# Side-chain changes in a minibinder for somatomedin-B and thrombospondin type-1 domain-containing protein

The target is somatomedin-B and thrombospondin type-1 domain-containing protein.

Target sequence: MRTLWMALCALAHLWPGALGGCAEAGRCCPGRDPACFARGWRLDRVYGTCFCDQACRLTGDCCFDYARACPVPAFITTSAFNKERTRQAASPQWSTHTEDAGYCMEFKTESLTPHCALENRPLTRWMQYLREGYTVCVDCQPPAMNSVSLRCSGDGLDSDGNQTLHWQAIGNPRCQGTWKKVRRVDHCSCPAVHSFIFI

Starting binder sequence: GSRKLRRYIVRLDSDEELEEFIKEFDLTLLREGDDFAVYASIIPDDPDDYINFIVYKKYNSDGTITYIVSYKVLEDE

Backbone model:
């Protein structure tokens, strides 16, 4: 009986949902959301109500599995929303250069929050171009790259197959969604408008 | 003529240089994170025509901070 009980306890530790938490509840919430909670262990080893919103990191009440169950999304923006106008490059006093050492990722958008389609402000209206079923091009520039991996976080090339990848638009954290990678393009040819950039 | 999106990278070696850059281009802060910020350069007469400037904060091995600014401009060829 004790041997079976110890075996059952060991098996419970091997099952992802056996200890409660964000994965079992199916919850990951942006920003501060006091309704975004689950039952489980917190990292401070308190069992009970624990949280699955982004603010839980600041309040110290995240569920134990929050970081794993709710990975940091890829943050994206657009480089320009310039339809017809040319802007001057930086003034000569700044040391500038052009750089072509990045890559692009093509993703197929699976799902997104309705907040993206509702954006109508000038600086965030580009979010309306994030639509379910569209293939998007996202530029990974060297300054955004991790210095060790030489890759942008969230590009999906870490590989254990065809993962669901999470993204969030800069300018409205409620505009977020998922996509799947389609391909890496080493000679980036994203469209001049309506393309996106990893932060 | 045809138009091309050109990418520019600017290295700024101090907070003072970053402040001068922001002032020169009249940049508006859109979002700030722990190791990045996103600014916009907006044409006052056309708020739909803007450029995002992404500023990355990089720590050097000697403890100093370098800012890398990345932006793209649509240019005529």
């Amino acid at each position: 009986m004790r041997t079976l009980w110890m075996a059952l306890c060991a098996l419970a530790h091997l099952w992802p949902g056996a200890l409660g938490g964000c994965a079992e509840a199916g919850r990951c919430c942006p920003g501060r959301d006091p309704a975004c909670f689950a039952r489980g262990w917190r990292l401070d080893r308190v069992y009970g109500t624990c949280f699955c919103d982004q603010a839980c990191r600041l309040t110290g009440d995240c569920c134990f599995d929050y970081a794993r169950a709710c990975p940091v999304p890829a943050f994206i923006t657009t480089s320009a929303f310039n339809k017809e106008r040319t802007r001057q490059a930086a003034s000569p006093q700044w040391s500038t250069h052009t750089e072509d050492a990045g890559y692009c990722m093509e993703f197929k958008t699976e799902s997104l929050t309705p907040h993206c389609a509702l954006e109508n402000r000038p600086l965030t209206r580009w979010m309306q171009y994030l639509r379910e079923g569209y293939t998007v091009c996202v530029d990974c520039q060297p300054p955004a790259m991790n210095s060790v991996s030489l890759r942008c976080s969230g590009d999906g090339l870490d590989s254990d197959g065809n993962q669901t990848l999470h993204w969030q638009a800069i300018g409205n954290p409620r505009c977020q969604g998922t996509w799947k990678k389609v391909r890496r393009v080493d000679h980036c040819s994203c469209p001049a408008v309506h393309s996106f950039i990893f932060i | 003529g045809s138009r091309k999106l050109r990418r520019y990278i600017v290295r700024l070696d101090s907070d003072e240089e970053l402040e001068e850059f922001i002032k020169e281009f009249d940049l508006t802060l859109l979002r700030e994170g722990d190791d990045f910020a996103v600014y916009a350069s907006i044409i006052p007469d056309d708020p739909d025509d803007y450029i995002n400037f992404i500023v990355y904060k990089k720590y050097n091995s000697d403890g100093t901070i370098t800012y890398i600014v990345s932006y793209k401009v649509l240019e005529d060829e």

All structures and binding effects described here are predicted by computation, and none is measured.

## The first strand and its neighbours

The mutant I9Y+V10E+N52F is predicted to bind worse than the start, which remains the running best. Binder Tyr9 reaches target Gln141 and Pro143 but lacks Ile9's backbone hydrogen bond to target His97. Glu10 gains a salt bridge to target Arg87, while Phe52 trades hydrogen bonds with target Thr77 and Thr78 for packing. Binder Glu24 also loses its hydrogen bonds, so the polar losses may outweigh the gains.

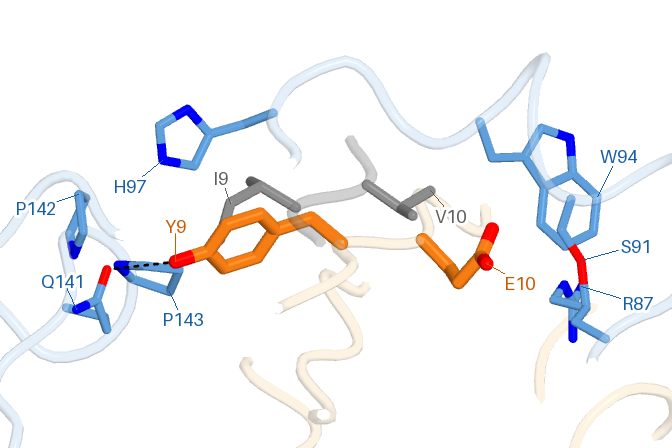
I9Y and V10E, with old side chains gray, new ones orange, and target residues including Arg87, Trp94 and Gln141 blue. Here and below, any dashes link polar atoms that lie close in one sampled model; the text counts only contacts that most of the models share.

L5D+L12F+F36A is strongly disfavored by the calculation. The original side chains provide nonpolar contacts: Leu5 with target Ala192, Leu12 with target Trp94, and Phe36 with target Ile170 and Ile199. The mutant cannot be placed reliably, so disrupted hydrophobic packing is only a plausible explanation.

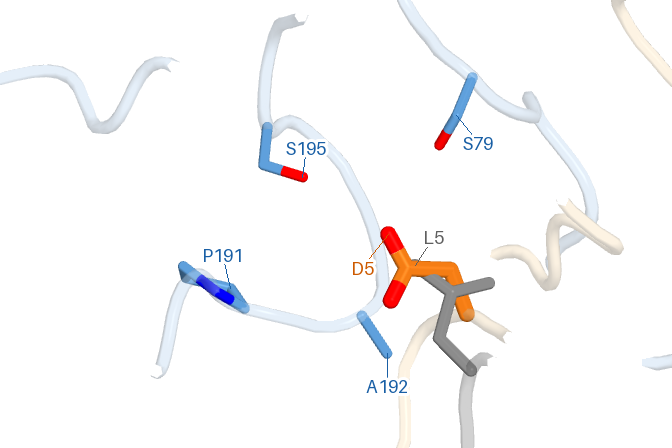
L5D laid onto the earlier design's pose, near target Ser79, Pro191 and Ala192.

With R7K+K72R, the modelled interaction gets stronger, and this mutant becomes the running best. Both binder positions keep their salt bridges to target Asp139. Lys7 makes a backbone hydrogen bond with target Thr98, and the broader Arg72 rests against target Ser79 and Ile197. Either mutation could improve the fit while preserving charge.

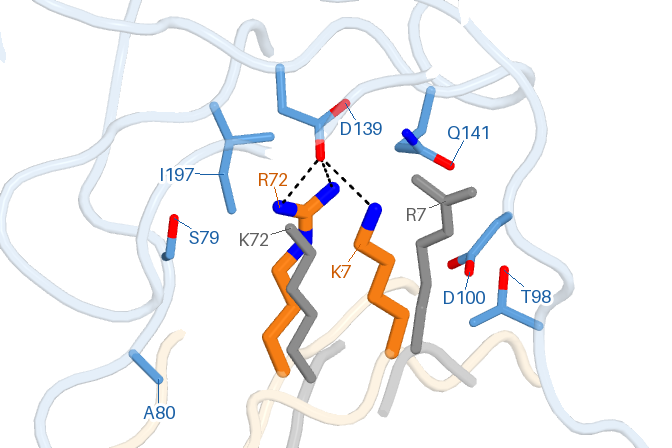
R7K and K72R with target Ser79, Thr98, Asp139 and Ile197.

Y8I+I42Y is inferior by the score. Binder position 8 moves from target His97 to Thr96, while Tyr42 meets target Leu123 just as isoleucine did. These modest contact changes do not clearly explain the decline.

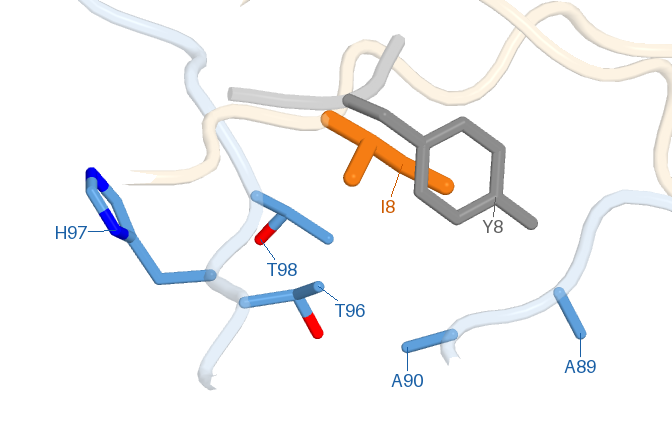
Y8I beside target Thr96, His97 and Thr98.

## The middle strands and the acidic loop

The calculation favors R31Y+S41W, and both mutations are carried forward. Binder Tyr31 gives up arginine's hydrogen bond to target Gln168 but stays against target Ile170, a nonpolar neighbour that may suit a ring. Ser41 only grazed the target, and Trp41 finds no consistent partner. The benefit may be partly indirect, since binder Tyr50 and Asn52 gain hydrogen bonds to the target backbone.

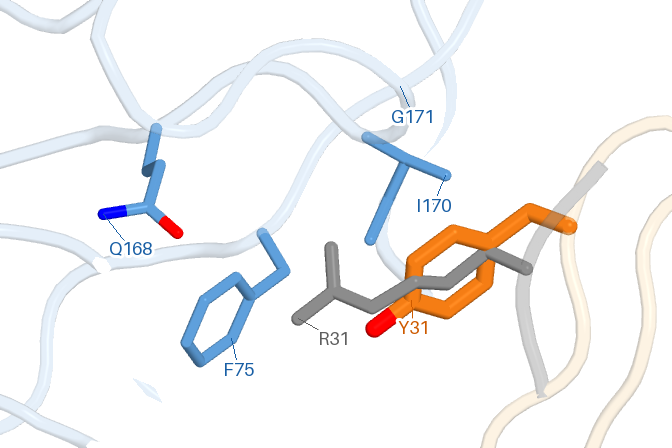
R31Y near target Gln168, Ile170 and Gly171.

D46K+Y50E weakens the modelled interaction. Reversing the charge of binder Asp46 removes its salt bridge to target Lys83. Glu50 touches target Ala80, whereas tyrosine lay against target Phe81 and Leu123 and hydrogen-bonded to the latter's backbone. Either loss could be responsible.

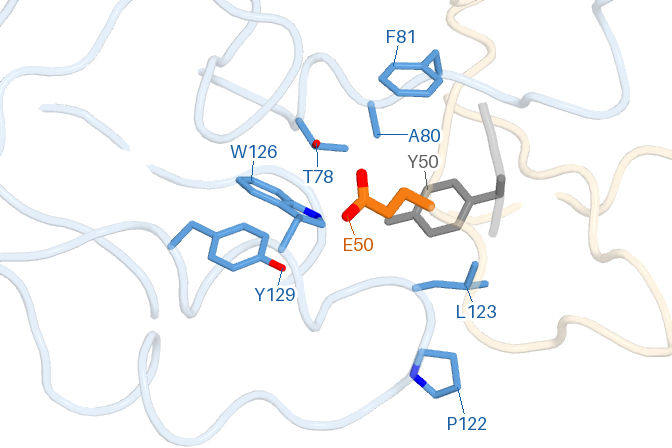
Y50E among target Ala80, Phe81 and Leu123.

D48G+I54F is predicted to bind far worse. Gly48 loses aspartate's salt bridge to target Arg125 and its contacts with target Phe81 and Lys83, and binder Pro47 leaves target Pro122. Phe54 keeps isoleucine's target partners, Thr77, Ile197 and Ile199. This suggests a loosened loop, although crowding by the new ring cannot be excluded.

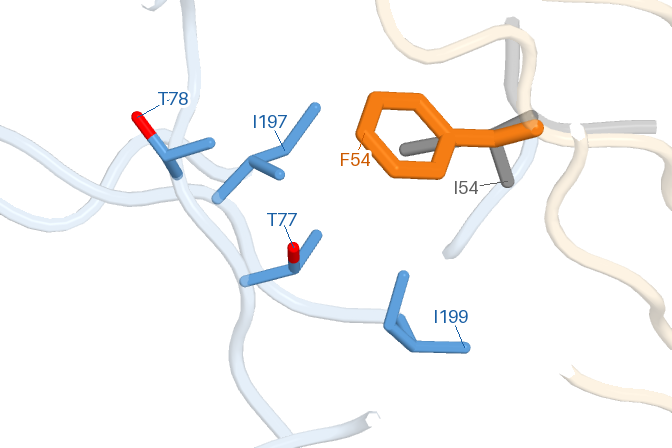
I54F with target Thr77, Ile197 and Ile199.

E20D+I68L leaves predicted binding about the same and is not kept. The shorter Asp20 no longer reaches target Trp94, while Leu68 takes over isoleucine's contact with target Pro143. The contact made by binder Glu20 therefore seems dispensable.

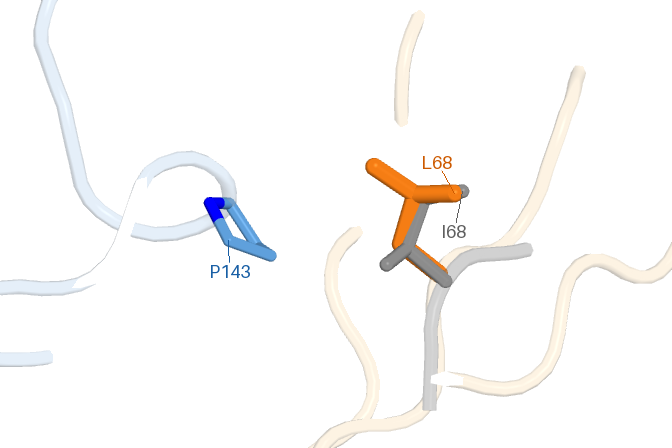
I68L beside target Pro143.

For D48W+D49Q+Y71Q, the modelled interaction gets much weaker. Trp48 lies against target Lys83, Pro122 and Arg125 but cannot replace the salt bridge to Arg125. Gln49 and Gln71, at formerly marginal positions, reach target Asn82 and Trp94 respectively, and the binder shifts on the target. Added contacts may be a poor exchange for the loop's negative charge beside basic target residues.

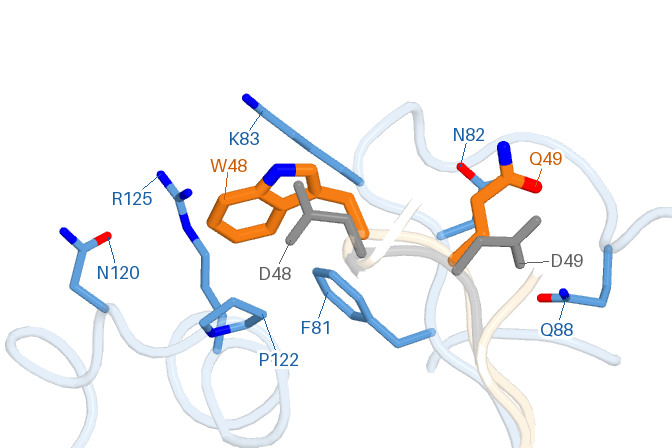
D48W and D49Q with target Asn82, Lys83, Pro122 and Arg125.

## The helix and the face of the sheet

E24D+A40S is disfavored by the calculation. In the binder's helix, Glu24 lies against target Trp94 and hydrogen-bonds to it; aspartate, one methylene shorter, does neither. Ser40 meets target Leu123 more fully than alanine did. Lost reach at position 24 is a likely cost, though a hydroxyl beside leucine may also be unhelpful.

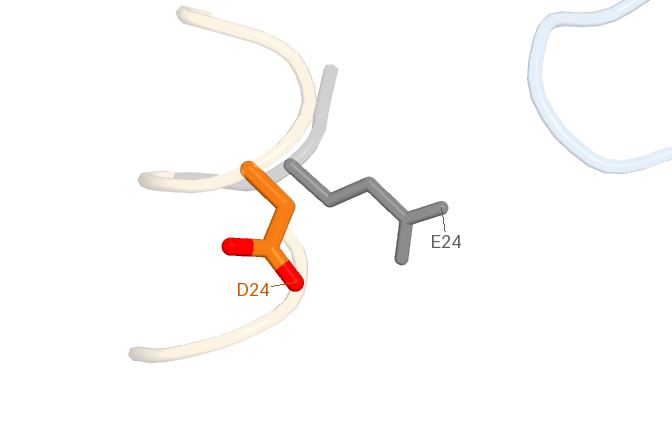
E24D, with the old binder laid onto the new pose.

R3K+K7R is level with the running best by the score and is set aside. Binder Arg3 only brushed the target, so Lys3 has little to lose. Arg7 changes some neighbouring contacts but retains the salt bridge to target Asp139, suggesting that either basic side chain can serve.

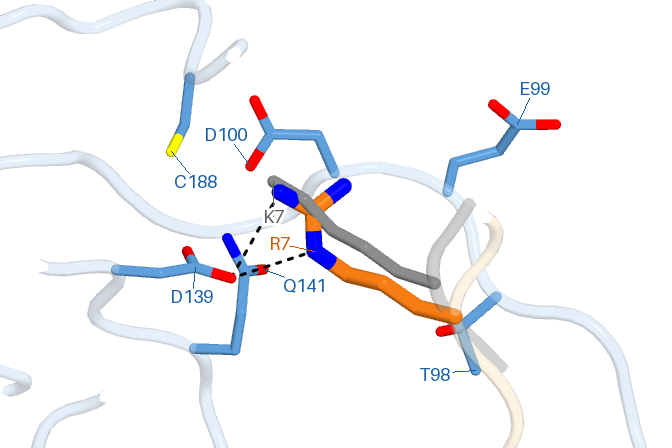
K7R near target Thr98, Asp100, Asp139 and Gln141.

Y56S+Y71H is far inferior by the score. Binder Tyr56 covers target Pro143 and Ala144, whereas the small Ser56 scarcely reaches Pro143. His71 gains a hydrogen bond to target Ser95 from a position that had little contact. Aromatic rings pack well against proline, making the loss at position 56 the likelier cause.

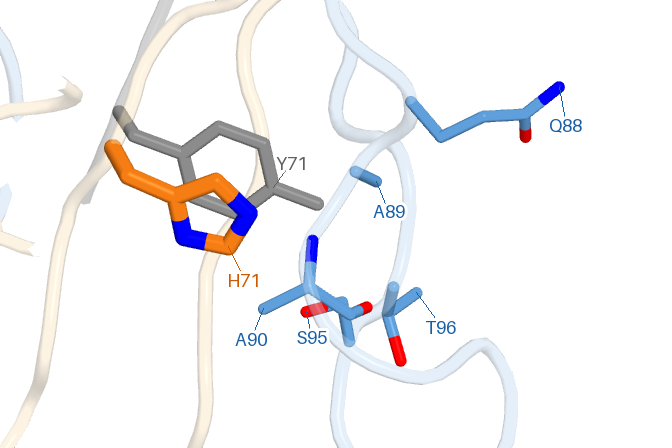
Y71H near target Ala90, Ser95 and Thr96.

Predicted binding worsens with V10E+D34L. Glu10 gives up valine's packing against target Trp94 and Thr96, and binder Leu12 also loses target Trp94. Leu34 finds target Gly31 and Ala55 where aspartate had no stable partner. Both mutants containing V10E fare worse, which hints that position 10 should stay nonpolar, though neither isolates it.

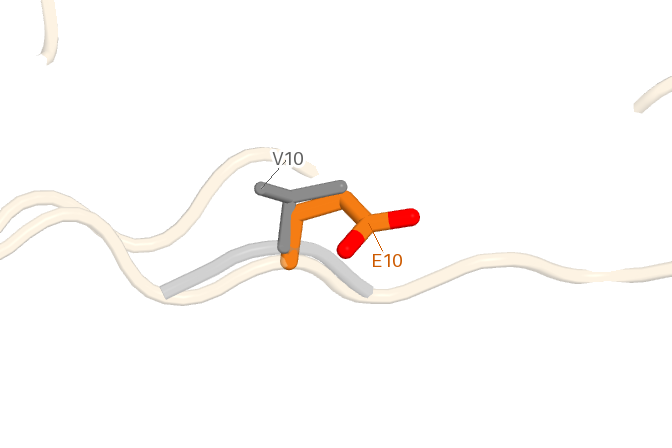
V10E, with the old binder superimposed on the new pose.

## Around target Asp139 and Pro143

R3K+R72Y makes no appreciable difference to the modelled interaction, so the running best stands. Binder position 3 remains peripheral. Tyr72 replaces the salt bridge to target Asp139 with a hydrogen bond and keeps the packing against target Ser79 and Ile197. A charge at position 72 thus appears optional in this setting.

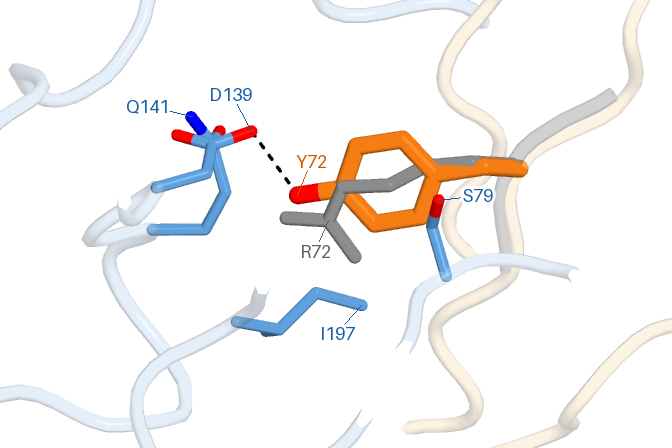
R72Y with target Ser79, Asp139 and Ile197.

I9Y+I43N+R72K is predicted to bind better and becomes the running best. Tyr9 reaches target Gln141 and Pro143, this time keeping the backbone hydrogen bond to target His97. Asn43 drops a faint contact with target Arg85, and Lys72 retains the salt bridge to target Asp139 without arginine's packing. The added ring is a plausible source of the gain; if so, the earlier I9Y mutant may have suffered from its accompanying mutations.

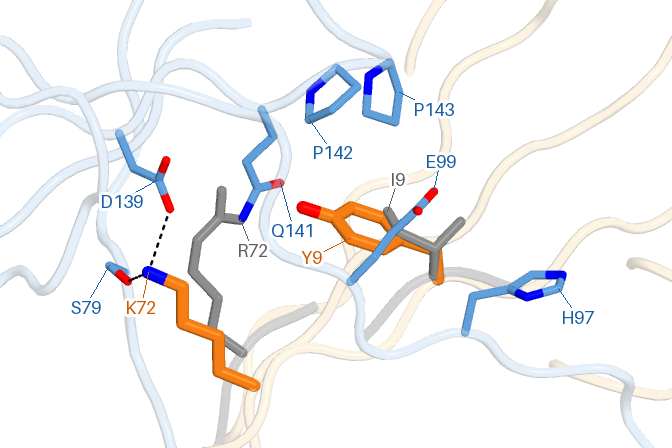
I9Y and R72K with target His97, Asp139, Gln141 and Pro143.

The calculation strongly disfavors F25L+Y56V. Binder Phe25 spans target Gln88, Ala89 and Ala90, a stretch that leucine only skims. Val56 still touches target Pro143 but loses target Ala144 and Ile199, along with tyrosine's hydrogen bond to the backbone of target Phe198. Both smaller side chains seem unable to cover what the rings did.

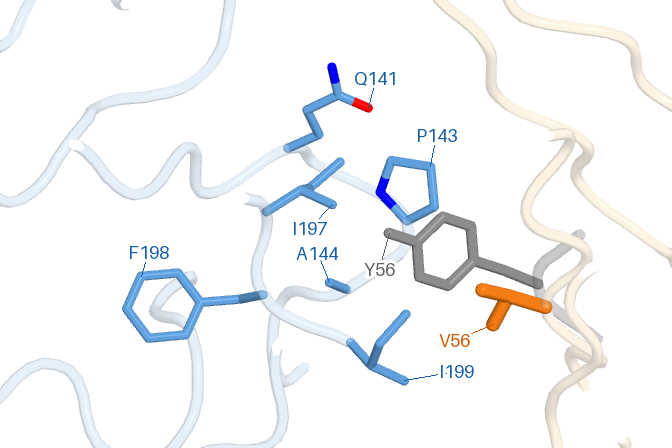
Y56V among target Pro143, Ala144, Phe198 and Ile199.

With G1M+K7R+L74Y, the modelled interaction gets weaker. Binder position 1 has no lasting contact either way. Arg7 keeps the salt bridge to target Asp139 but loses lysine's bridge to target Asp100. Tyr74 rests on target Asn82, Glu84 and Ala192, giving up contact with target Phe81 and a hydrogen bond to Asn82. Since K7R was tolerated in an earlier mutant, L74Y or the changed surroundings may be responsible.

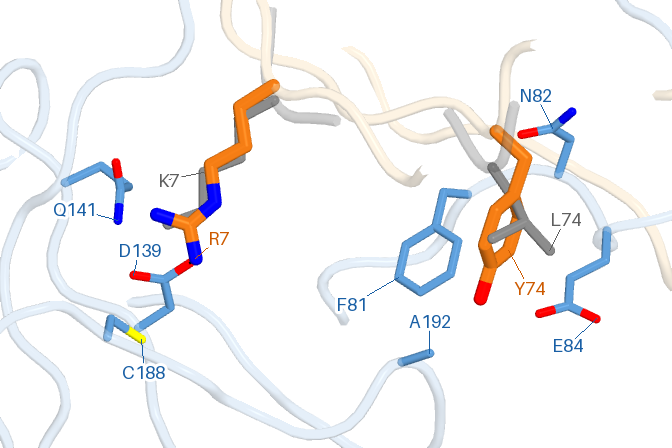
K7R and L74Y with target Phe81, Asn82, Glu84 and Asp139.

## The interface as a whole

The overall best design is R7K+I9Y+R31Y+S41W+I43N relative to the start, with position 72 back at lysine. It is predicted to bind far better than the starting binder, and its interface is modelled with confidence.

Final binder sequence: GSRKLRKYYVRLDSDEELEEFIKEFDLTLLYEGDDFAVYAWINPDDPDDYINFIVYKKYNSDGTITYIVSYKVLEDE

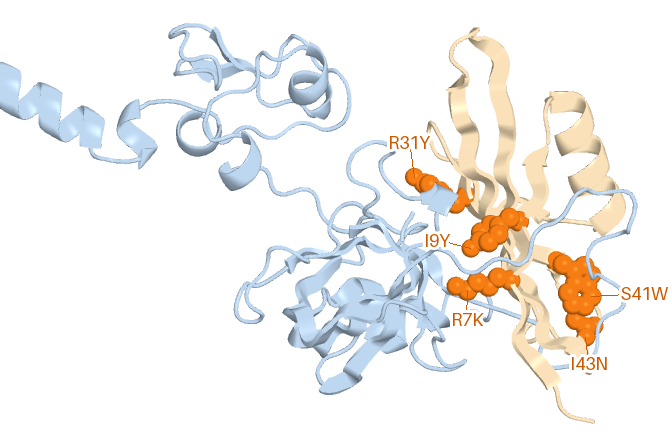
The final complex, with the target pale blue, the binder pale orange, and side chains that differ from the start as orange spheres.

The predictions favor broad side chains over the target's nonpolar patches: binder Tyr9 and Tyr56 at target Pro143, Tyr31 and Phe36 at target Ile170, Tyr50 at target Leu123, and Phe25 along target Gln88 to Ala90. Target Trp94 appears to want nonpolar neighbours at binder positions 10, 12 and 21, together with the reach of Glu24 for a hydrogen bond.

They also favor matched charges, with binder Asp48 facing target Arg125 and a basic residue at position 7 facing target Asp139. Binder position 72 accepts lysine, arginine or tyrosine, each able to engage that same aspartate.

Because the mutations come in groups, these preferences are inferences. The predictions argue against shrinking binder Tyr56, stripping negative charge from the loop around Asp48, shortening Glu24, or placing acidic side chains at packing positions such as 5, 10 and 50.